# Ranking minibinder variants against a putative pre-16S rRNA nuclease

The target is a putative pre-16S rRNA nuclease from Pseudomonadota.

Target sequence: MTQPEPSSTLLGFDFGEKRIGIAVGETLTGIAHPLMGLDSEANDRRFALIEKLVLDWKPQAFVVGRPRHADGGEHPIAKLAEKFGRRLAGRFNLPVTFVDETLSSAEAEAQMREQHARIRAKQDVDALAAAVILQSYLDDPNAHERLAT

Starting binder: SRRKLTEEEKEFLREKIRIPEKMIQETKDEIIDRQLSPNPLTDPELRNLLFQIRDLEDHKAHVEQVLREDDQ

Backbone model:
């Protein structure tokens, strides 16, 4: 086994049917930042905007939140988030890791929102949620499910 | 404590400062376009763009801090 992975940039996603939050981070800094929210239901427009972010940021991997019910049952959105992750992998040929969104994730999200200012717009909230998801990955990269190829 | 960065890692981080600088400028240009609209003070996209600039500046500042700390 060689040395740990070199530096990389990642994009993190809080997937929803109507809105997607996006965050960015680097393994060398270990800190996730909110980037933007996308308010589009049309997949072509979503992926056109994501493609621009990929061209600008040159990420080496993606992180996608996967919601879970509090009682452990599968959340209805989880399958759609997994489909979104597969589309990211297919379009950009980059690895994808899923981060399960649990009650502890909700507490971390609340702390991130307090740290990142006054939350008034839904797109700003979505970007903060994506930052919480990506931060969970950066804090413990091996604790999450990598999408099988 | 954080380990010393190689020169390749430092150059990687310097490039990750230039990306938010470019996006900040692009976002400022879009803000100007929206400020010429009929109702700019109630435009929710204008507010989102202002938050985006703040977030990009925070990202840039954190990368700069990592570089400064490595030099010490």
């Amino acid at each position: 086994m060689t040395q740990p992975e070199p530096s990389s940039t990642l994009l993190g996603f809080d997937f929803g049917e109507k809105r997607i939050g996006i965050a960015v981070g680097e393994t060398l800094t270990g800190i996730a930042h909110p980037l933007m929210g996308l308010d589009s239901e049309a997949n072509d427009r979503r992926f056109a905007l994501i493609e621009k972010l990929v061209l600008d940021w040159k990420p080496q991997a993606f992180v996608v939140g996967r919601p879970r019910h509090a009682d452990g049952g599968e959340h209805p959105i989880a399958k759609l988030a997994e489909k979104f992750g597969r589309r990211l992998a297919g379009r950009f040929n980059l690895p994808v890791t899923f981060v399960d969104e649990t009650l502890s994730s909700a507490e971390a999200e609340a702390q991130m929102r307090e740290q990142h200012a006054r939350i008034r717009a839904k797109q700003d909230v979505d970007a903060l949620a994506a930052a919480v998801i990506l931060q969970s990955y950066l804090d413990d990269p091996n604790a999450h499910e990598r999408l099988a190829t | 404590s954080r380990r010393k960065l190689t020169e390749e890692e430092k150059e990687f981080l310097r490039e990750k400062i230039r990306i938010p600088e470019k996006m900040i400028q692009e976002t400022k240009d879009e803000i100007i376009d929206r400020q010429l609209s009929p109702n700019p003070l109630t435009d929710p996209e204008l507010r989102n763009l202002l938050f985006q600039i703040r977030d990009l500046e925070d990202h840039k500042a954190h990368v700069e801090q990592v570089l400064r700390e490595d030099d010490q």

All structures and binding outcomes here come from computation, and none is measured.

## Mutant 1: Glu9→Asp and Ile19→Arg

Modelled with the target, the Glu9→Asp, Ile19→Arg mutant seems a far weaker binder than the parent sequence (the best design so far, here the start). Binder Glu9 originally rests on target Leu28, and Ile19 on target Asp56 and Trp57. The mutant has no reliable pose, so contacts cannot explain the loss.

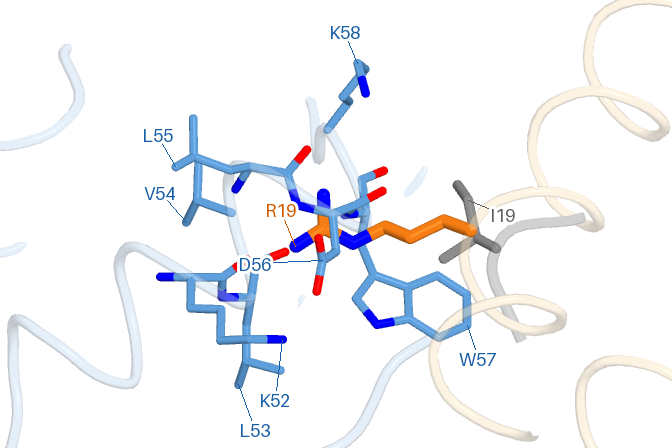
Ile19→Arg overlaid on the parent pose near target Asp56 and Trp57, with the old side chain gray, the new one orange and target residues blue. Each close-up shows one of several predicted models, with close polar atoms joined by dashes; a bond that most other predictions lack is treated as absent in the text.

## Mutant 2: Leu13→Met and Phe51→Trp

Checked in silico, Leu13→Met with Phe51→Trp looks like a major downgrade. In the parent sequence, Leu13 lies against target Leu28 and Phe51 against target Asp124. Longer or bulkier side chains may fit poorly, but the modelled complex is too uncertain to tell.

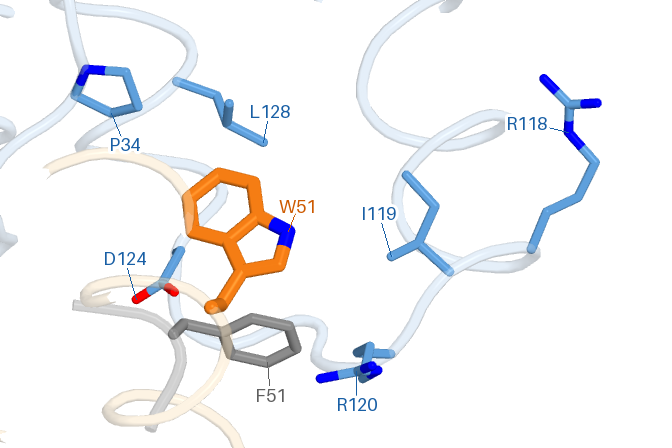
Phe51→Trp near target Pro34, Arg120 and Asp124.

## Mutant 3: Lys16→Gln and Phe51→Gln

The predicted effect of Lys16→Gln with Phe51→Gln is a large reduction in binding. Binder Lys16 originally hydrogen-bonds to target Thr9 and the Trp57 backbone while touching target Glu26. Its charge and the Phe51 ring disappear together, and no trustworthy pose shows which matters.

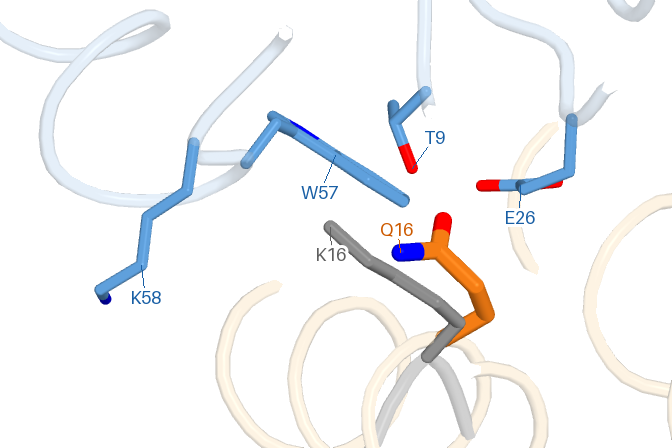
Lys16→Gln overlaid on the parent pose near target Thr9, Glu26 and Trp57.

## Mutant 4: Pro44→Glu

In the modelled complex, Pro44→Glu appears to give a much stronger binder. Pro44, in the binder's second helix, has no lasting target contact, and Glu44 only grazes target Ala121. Elsewhere, binder His59 gains a hydrogen bond to target His33, while binder Arg54 comes near the like-charged target Arg120.

Proline lacks the backbone NH that helical hydrogen bonding uses, so the benefit plausibly comes from a better-formed helix. This mutant becomes the parent sequence.

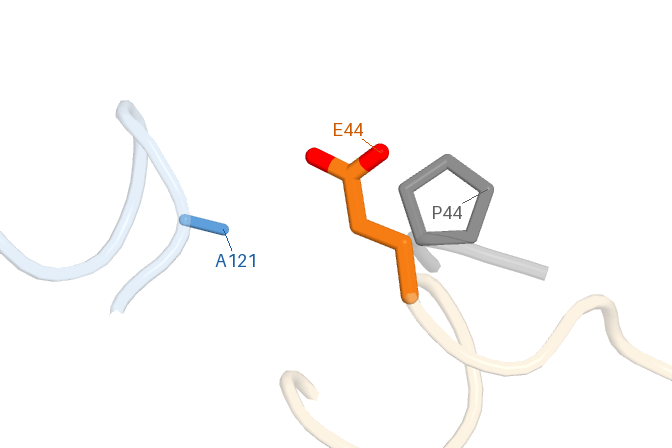
Pro44→Glu beside target Ala121.

## Mutant 5: Lys16→Arg and Pro20→Ile

Computationally, Lys16→Arg with Pro20→Ile looks like an upgrade. Binder Arg16 keeps the contacts with target Thr9 and Glu26 but loses the bond to the Trp57 backbone. Ile20 sits against target Trp57, as proline does. Binder Lys22 gains a salt bridge to target Asp56 and binder Leu5 reaches target Leu28, although binder His59 loses some contacts.

Removing a proline from the first helix may help, but neither mutation is tested alone. Both carry forward.

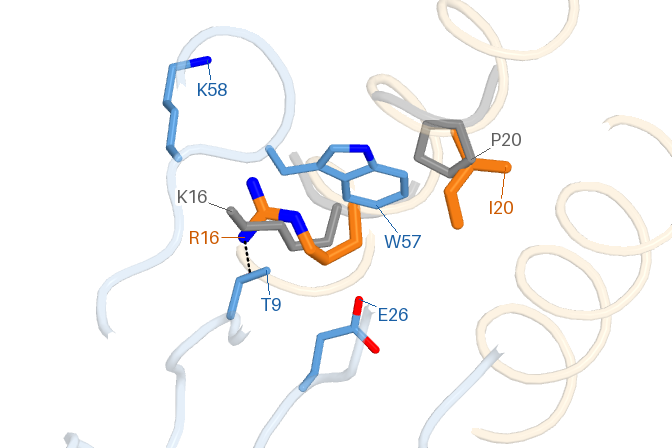
Lys16→Arg and Pro20→Ile with target Thr9, Glu26 and Trp57.

## Mutant 6: Arg16→Phe and Asn48→Ser

Judged against the parent sequence, Arg16→Phe with Asn48→Ser sharply reduces predicted binding. Binder Phe16 touches target Thr9, Glu26 and Trp57 but cannot make arginine's hydrogen bond to Thr9. On the second helix, Ser48 bonds to target Asp124, whereas Asn48 bonds to target Gln123. Either change in polar contacts could be responsible.

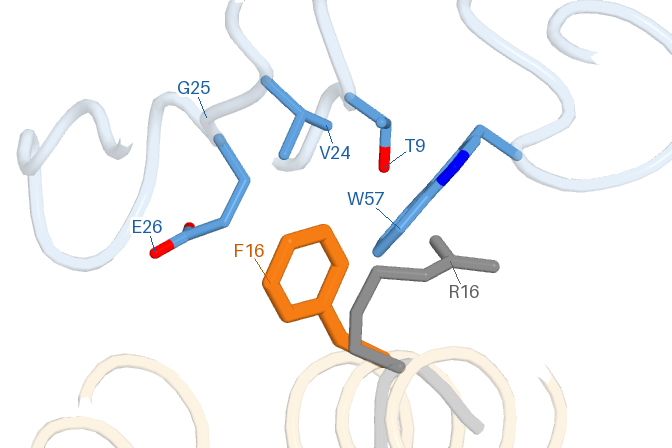
Arg16→Phe among target Thr9, Glu26 and Trp57.

## Mutant 7: Phe12→Arg and Glu26→Asp

The Phe12→Arg, Glu26→Asp mutant models as a far weaker binder. Binder Phe12 covers target Ser7, Ser8 and Glu26, whereas Arg12 meets only target Pro6. Shortening the binder's own Glu26 removes its salt bridge to target Lys52, probably for lack of reach. The bridge from binder Lys22 to target Asp56 also goes, so lost packing and lost charge pairing may both contribute.

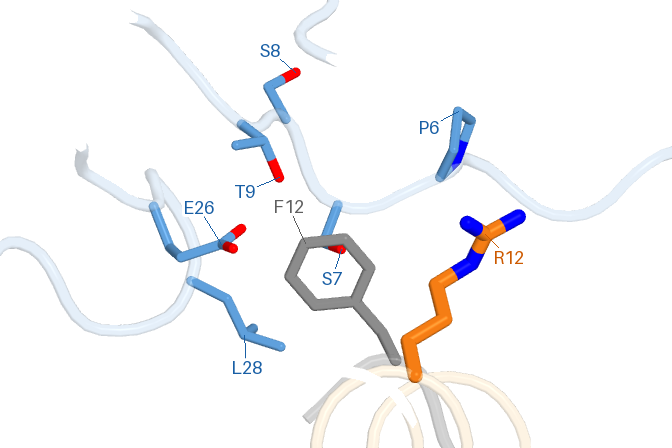
Phe12→Arg beside target Pro6, Ser7, Ser8 and Glu26.

## Mutant 8: Leu13→Phe and Ile20→His

In silico, Leu13→Phe with Ile20→His looks like a steep downgrade. The parent sequence sets Leu13 against target Leu28 and Ile20 against target Trp57. Rigid rings may be hard to accommodate there, but without a dependable pose that is a guess.

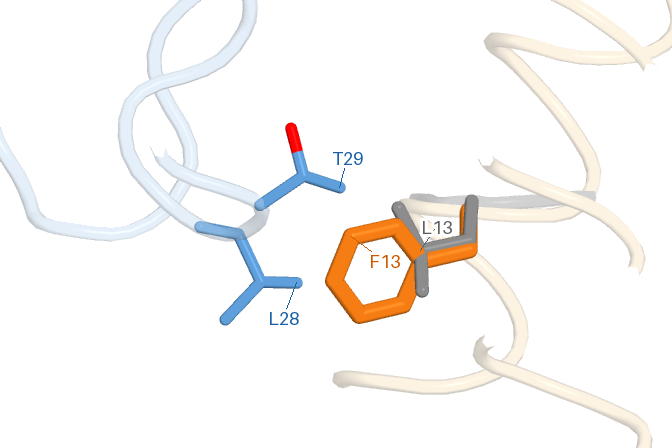
Leu13→Phe overlaid on the parent pose beside target Leu28 and Thr29.

## Mutant 9: Phe51→Gln

The computed effect of Phe51→Gln on binding is roughly neutral. Binder Gln51 still leans on target Asp124 while giving up target Ala121, so the ring seems dispensable. That casts suspicion on Lys16→Gln in mutant 3, although the parent sequence differs there. Phe51 stays.

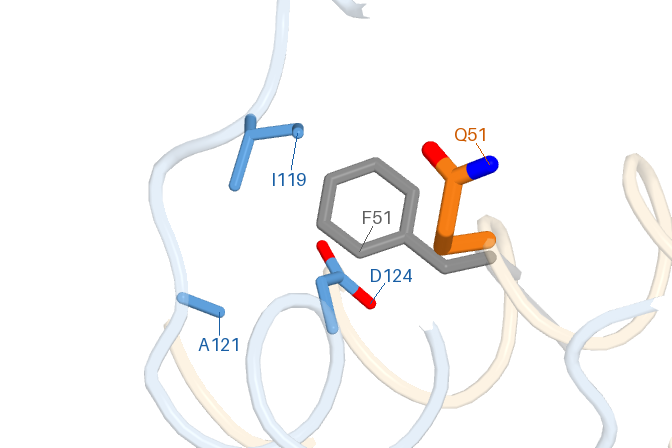
Phe51→Gln near target Ile119, Ala121 and Asp124.

## Mutant 10: Gln25→Glu

Modelled with the target, the Gln25→Glu mutant seems no different as a binder. Neither side chain at this first-helix position steadily engages the target, which probably explains why the added charge matters little. The mutation is not kept.

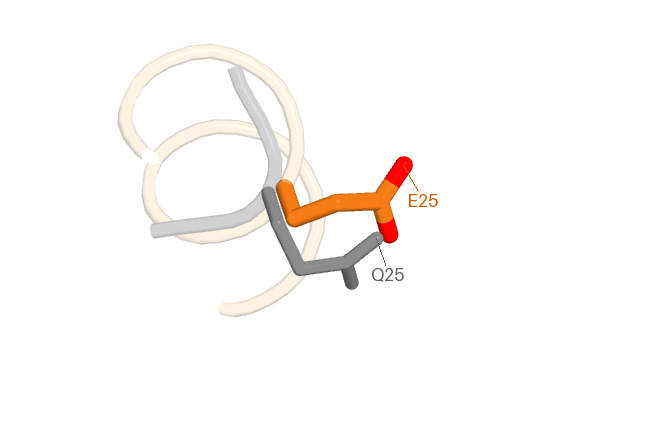
Gln25→Glu, with no target residue close enough to draw.

## Mutant 11: Phe12→Arg and Asp55→Phe

Checked computationally, Phe12→Arg with Asp55→Phe looks like a large downgrade. Binder Arg12 hydrogen-bonds to target Ser7 but loses target Ser8 and Glu26. Phe55 keeps target Pro34, adds Leu128 and removes a like-charge pairing with target Asp124.

Those local gains may be outweighed by losing the Phe12 ring, the salt bridges to target Lys52 and Asp56, and binder His59's hydrogen bond to target Glu26.

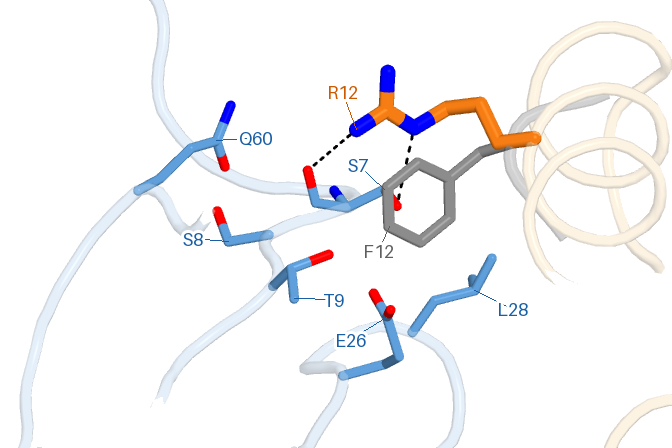
Phe12→Arg with target Ser7, Ser8, Glu26 and Leu28.

## Mutant 12: Leu13→Ile and Gln52→Phe

The predicted effect of Leu13→Ile with Gln52→Phe is a large drop in binding. Binder Ile13 still meets target Leu28, and Phe52 adds target Leu35 to glutamine's contact with Met36. However, binder Leu5 leaves target Leu28, the salt bridge to target Asp56 breaks, and binder Asn48 loses packing against target Gln123. The new shapes may shift how the helices sit.

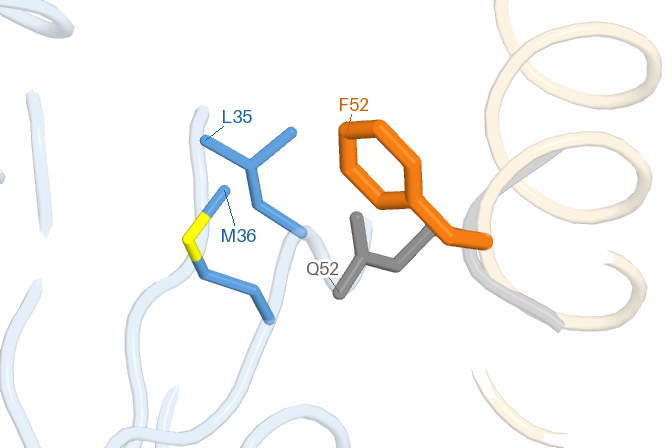
Gln52→Phe beside target Leu35 and Met36.

## Mutant 13: Phe12→Asn

The modelled Phe12→Asn mutant is seemingly a weaker binder. Binder Asn12 only brushes target Ser7, where phenylalanine spans target Ser7, Ser8 and Glu26. This single mutation isolates position 12 and suggests that a small polar group cannot replace the ring's broad packing surface.

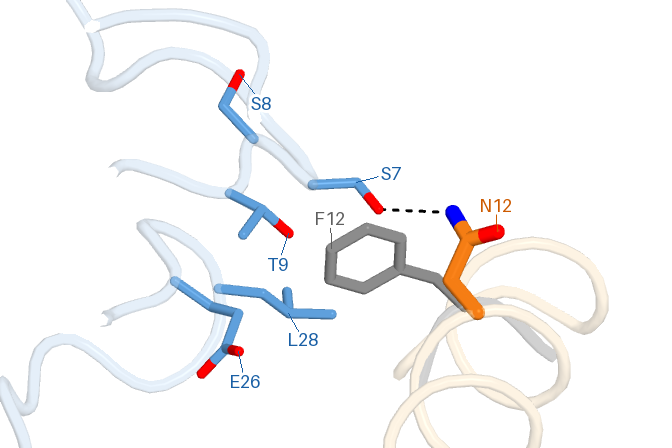
Phe12→Asn near target Ser7, Ser8 and Glu26.

## Mutant 14: Arg16→Lys and Ile20→Asn

In silico, Arg16→Lys with Ile20→Asn looks like an upgrade. The restored Lys16 keeps target Thr9 and Glu26, regains its bond to the target Trp57 backbone and also lies against that residue. Asn20 maintains isoleucine's contact with Trp57. Binder Phe12 now reaches target Leu28, and binder Met23 adds target Leu35 and Leu53.

The first helix seems better seated, though the credit cannot be split. This becomes the parent sequence.

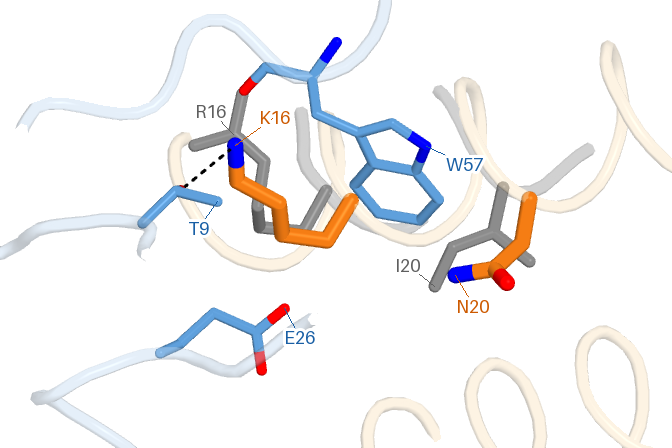
Arg16→Lys and Ile20→Asn with target Thr9, Glu26 and Trp57.

## Mutant 15: Lys16→Leu

Against the new parent sequence, the predicted effect of Lys16→Leu is about neutral. Binder Leu16 touches only target Glu26, giving up the hydrogen bonds to target Thr9 and Trp57. Those bonds therefore seem optional here, perhaps because leucine compensates through nonpolar contact and its preference for helices. Lys16 stays.

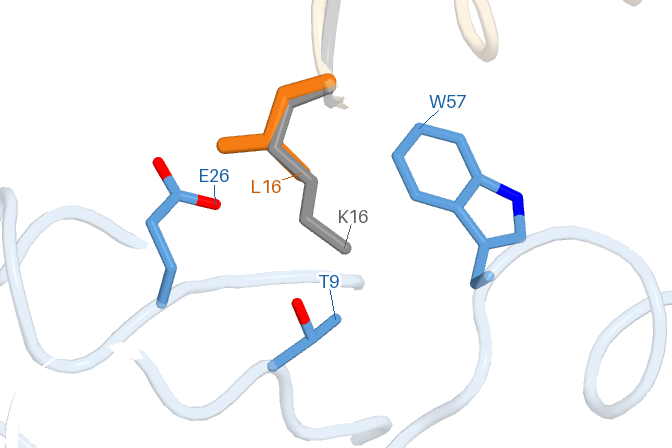
Lys16→Leu near target Thr9, Glu26 and Trp57.

## Mutant 16: Phe12→Val and Lys16→Asn

Modelled in complex, the Phe12→Val, Lys16→Asn mutant seems a much weaker binder. Binder Val12 hardly reaches target Ser7 and loses the ring's other contacts. Asn16 hydrogen-bonds to target Glu26 but loses target Thr9 and Trp57. Mutants 13 and 15 make position 12 the likelier cause, without clearing asparagine.

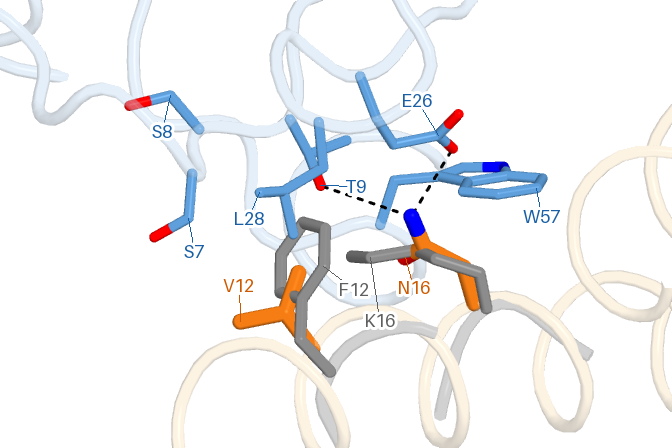
Phe12→Val and Lys16→Asn near target Ser7, Thr9, Glu26 and Trp57.

## Mutant 17: Leu13→Trp and Ile19→Leu

Checked in silico, Leu13→Trp with Ile19→Leu looks like a severe downgrade. The parent sequence has Leu13 on target Leu28 and Ile19 on target Asp56 and Trp57. Tryptophan's bulk is a natural suspect, but the mutant cannot be placed reliably enough to check.

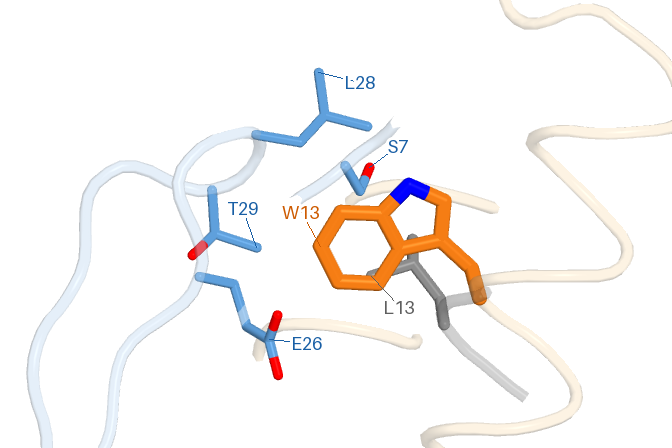
Leu13→Trp beside target Leu28 and Thr29.

## Mutant 18: Phe12→Ile and His62→Glu

The computed effect of Phe12→Ile with His62→Glu is a large reduction in binding. Binder Ile12 retains only target Ser7, suggesting that hydrophobicity alone does not reproduce the ring's coverage. Glu62 keeps target Ile31 and His33, adding a hydrogen bond to the latter, but loses target Thr29. Binder His59 also loses its bond to target Glu26. Either mutation may contribute.

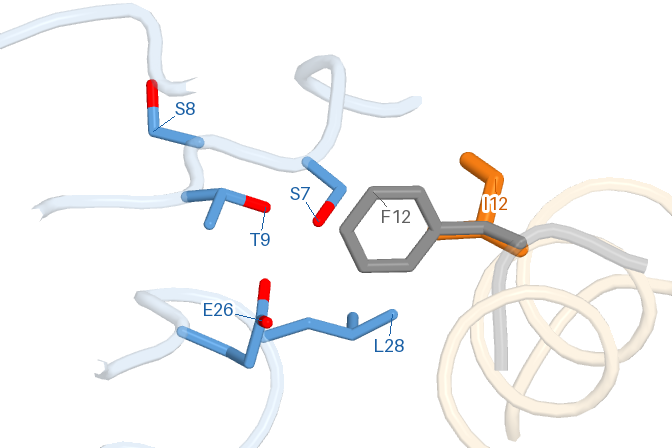
Phe12→Ile with target Ser7, Ser8, Glu26 and Leu28.

## The top-ranked design

Mutant 14 ranks highest, with predicted binding far better than the start. Its net mutations are Pro20→Asn and Pro44→Glu.

Final binder: SRRKLTEEEKEFLREKIRINEKMIQETKDEIIDRQLSPNPLTDEELRNLLFQIRDLEDHKAHVEQVLREDDQ

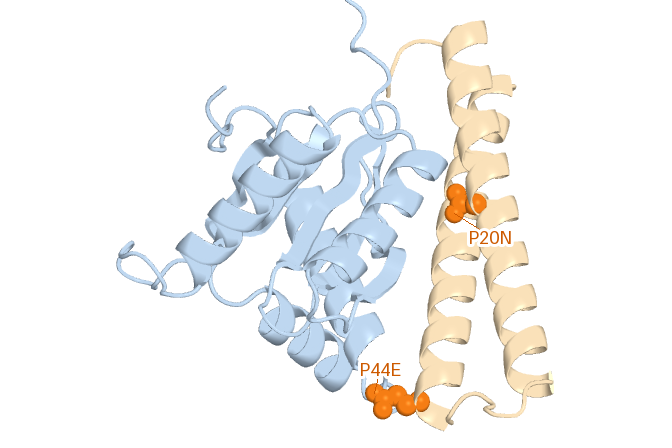
The final complex, with the target pale blue, the binder pale orange and side chains that differ from the start as orange spheres.

## What this target wants

The predictions favor two binder helices without prolines at positions 20 and 44, with the clearest evidence at 44.

On the first helix, they favor phenylalanine at 12, spread over target Ser7, Ser8, Glu26 and Leu28, with leucine at 13 also on Leu28. Binder Ile19, Asn20 and Met23 gather around target Trp57, and position 16 accepts lysine or leucine. Binder Lys22 and Glu26 supply complementary charges for target Asp56 and Lys52.

On the second helix, the favored design uses polar side chains: Asn48 hydrogen-bonds to target Gln123 and His59 to target Glu26, while Gln52 rests on target Met36, Asp55 on target Pro34, and His62 on target Thr29, Ile31 and His33. Glutamine at 51 is tolerated, as is glutamate at 25 on the first helix.

The predictions argue against giving up Phe12. More tentatively, because these changes appear only in pairs, they disfavor replacing Leu13 or Ile19, shortening binder Glu26, or altering Asn48, Gln52, Asp55 or His62.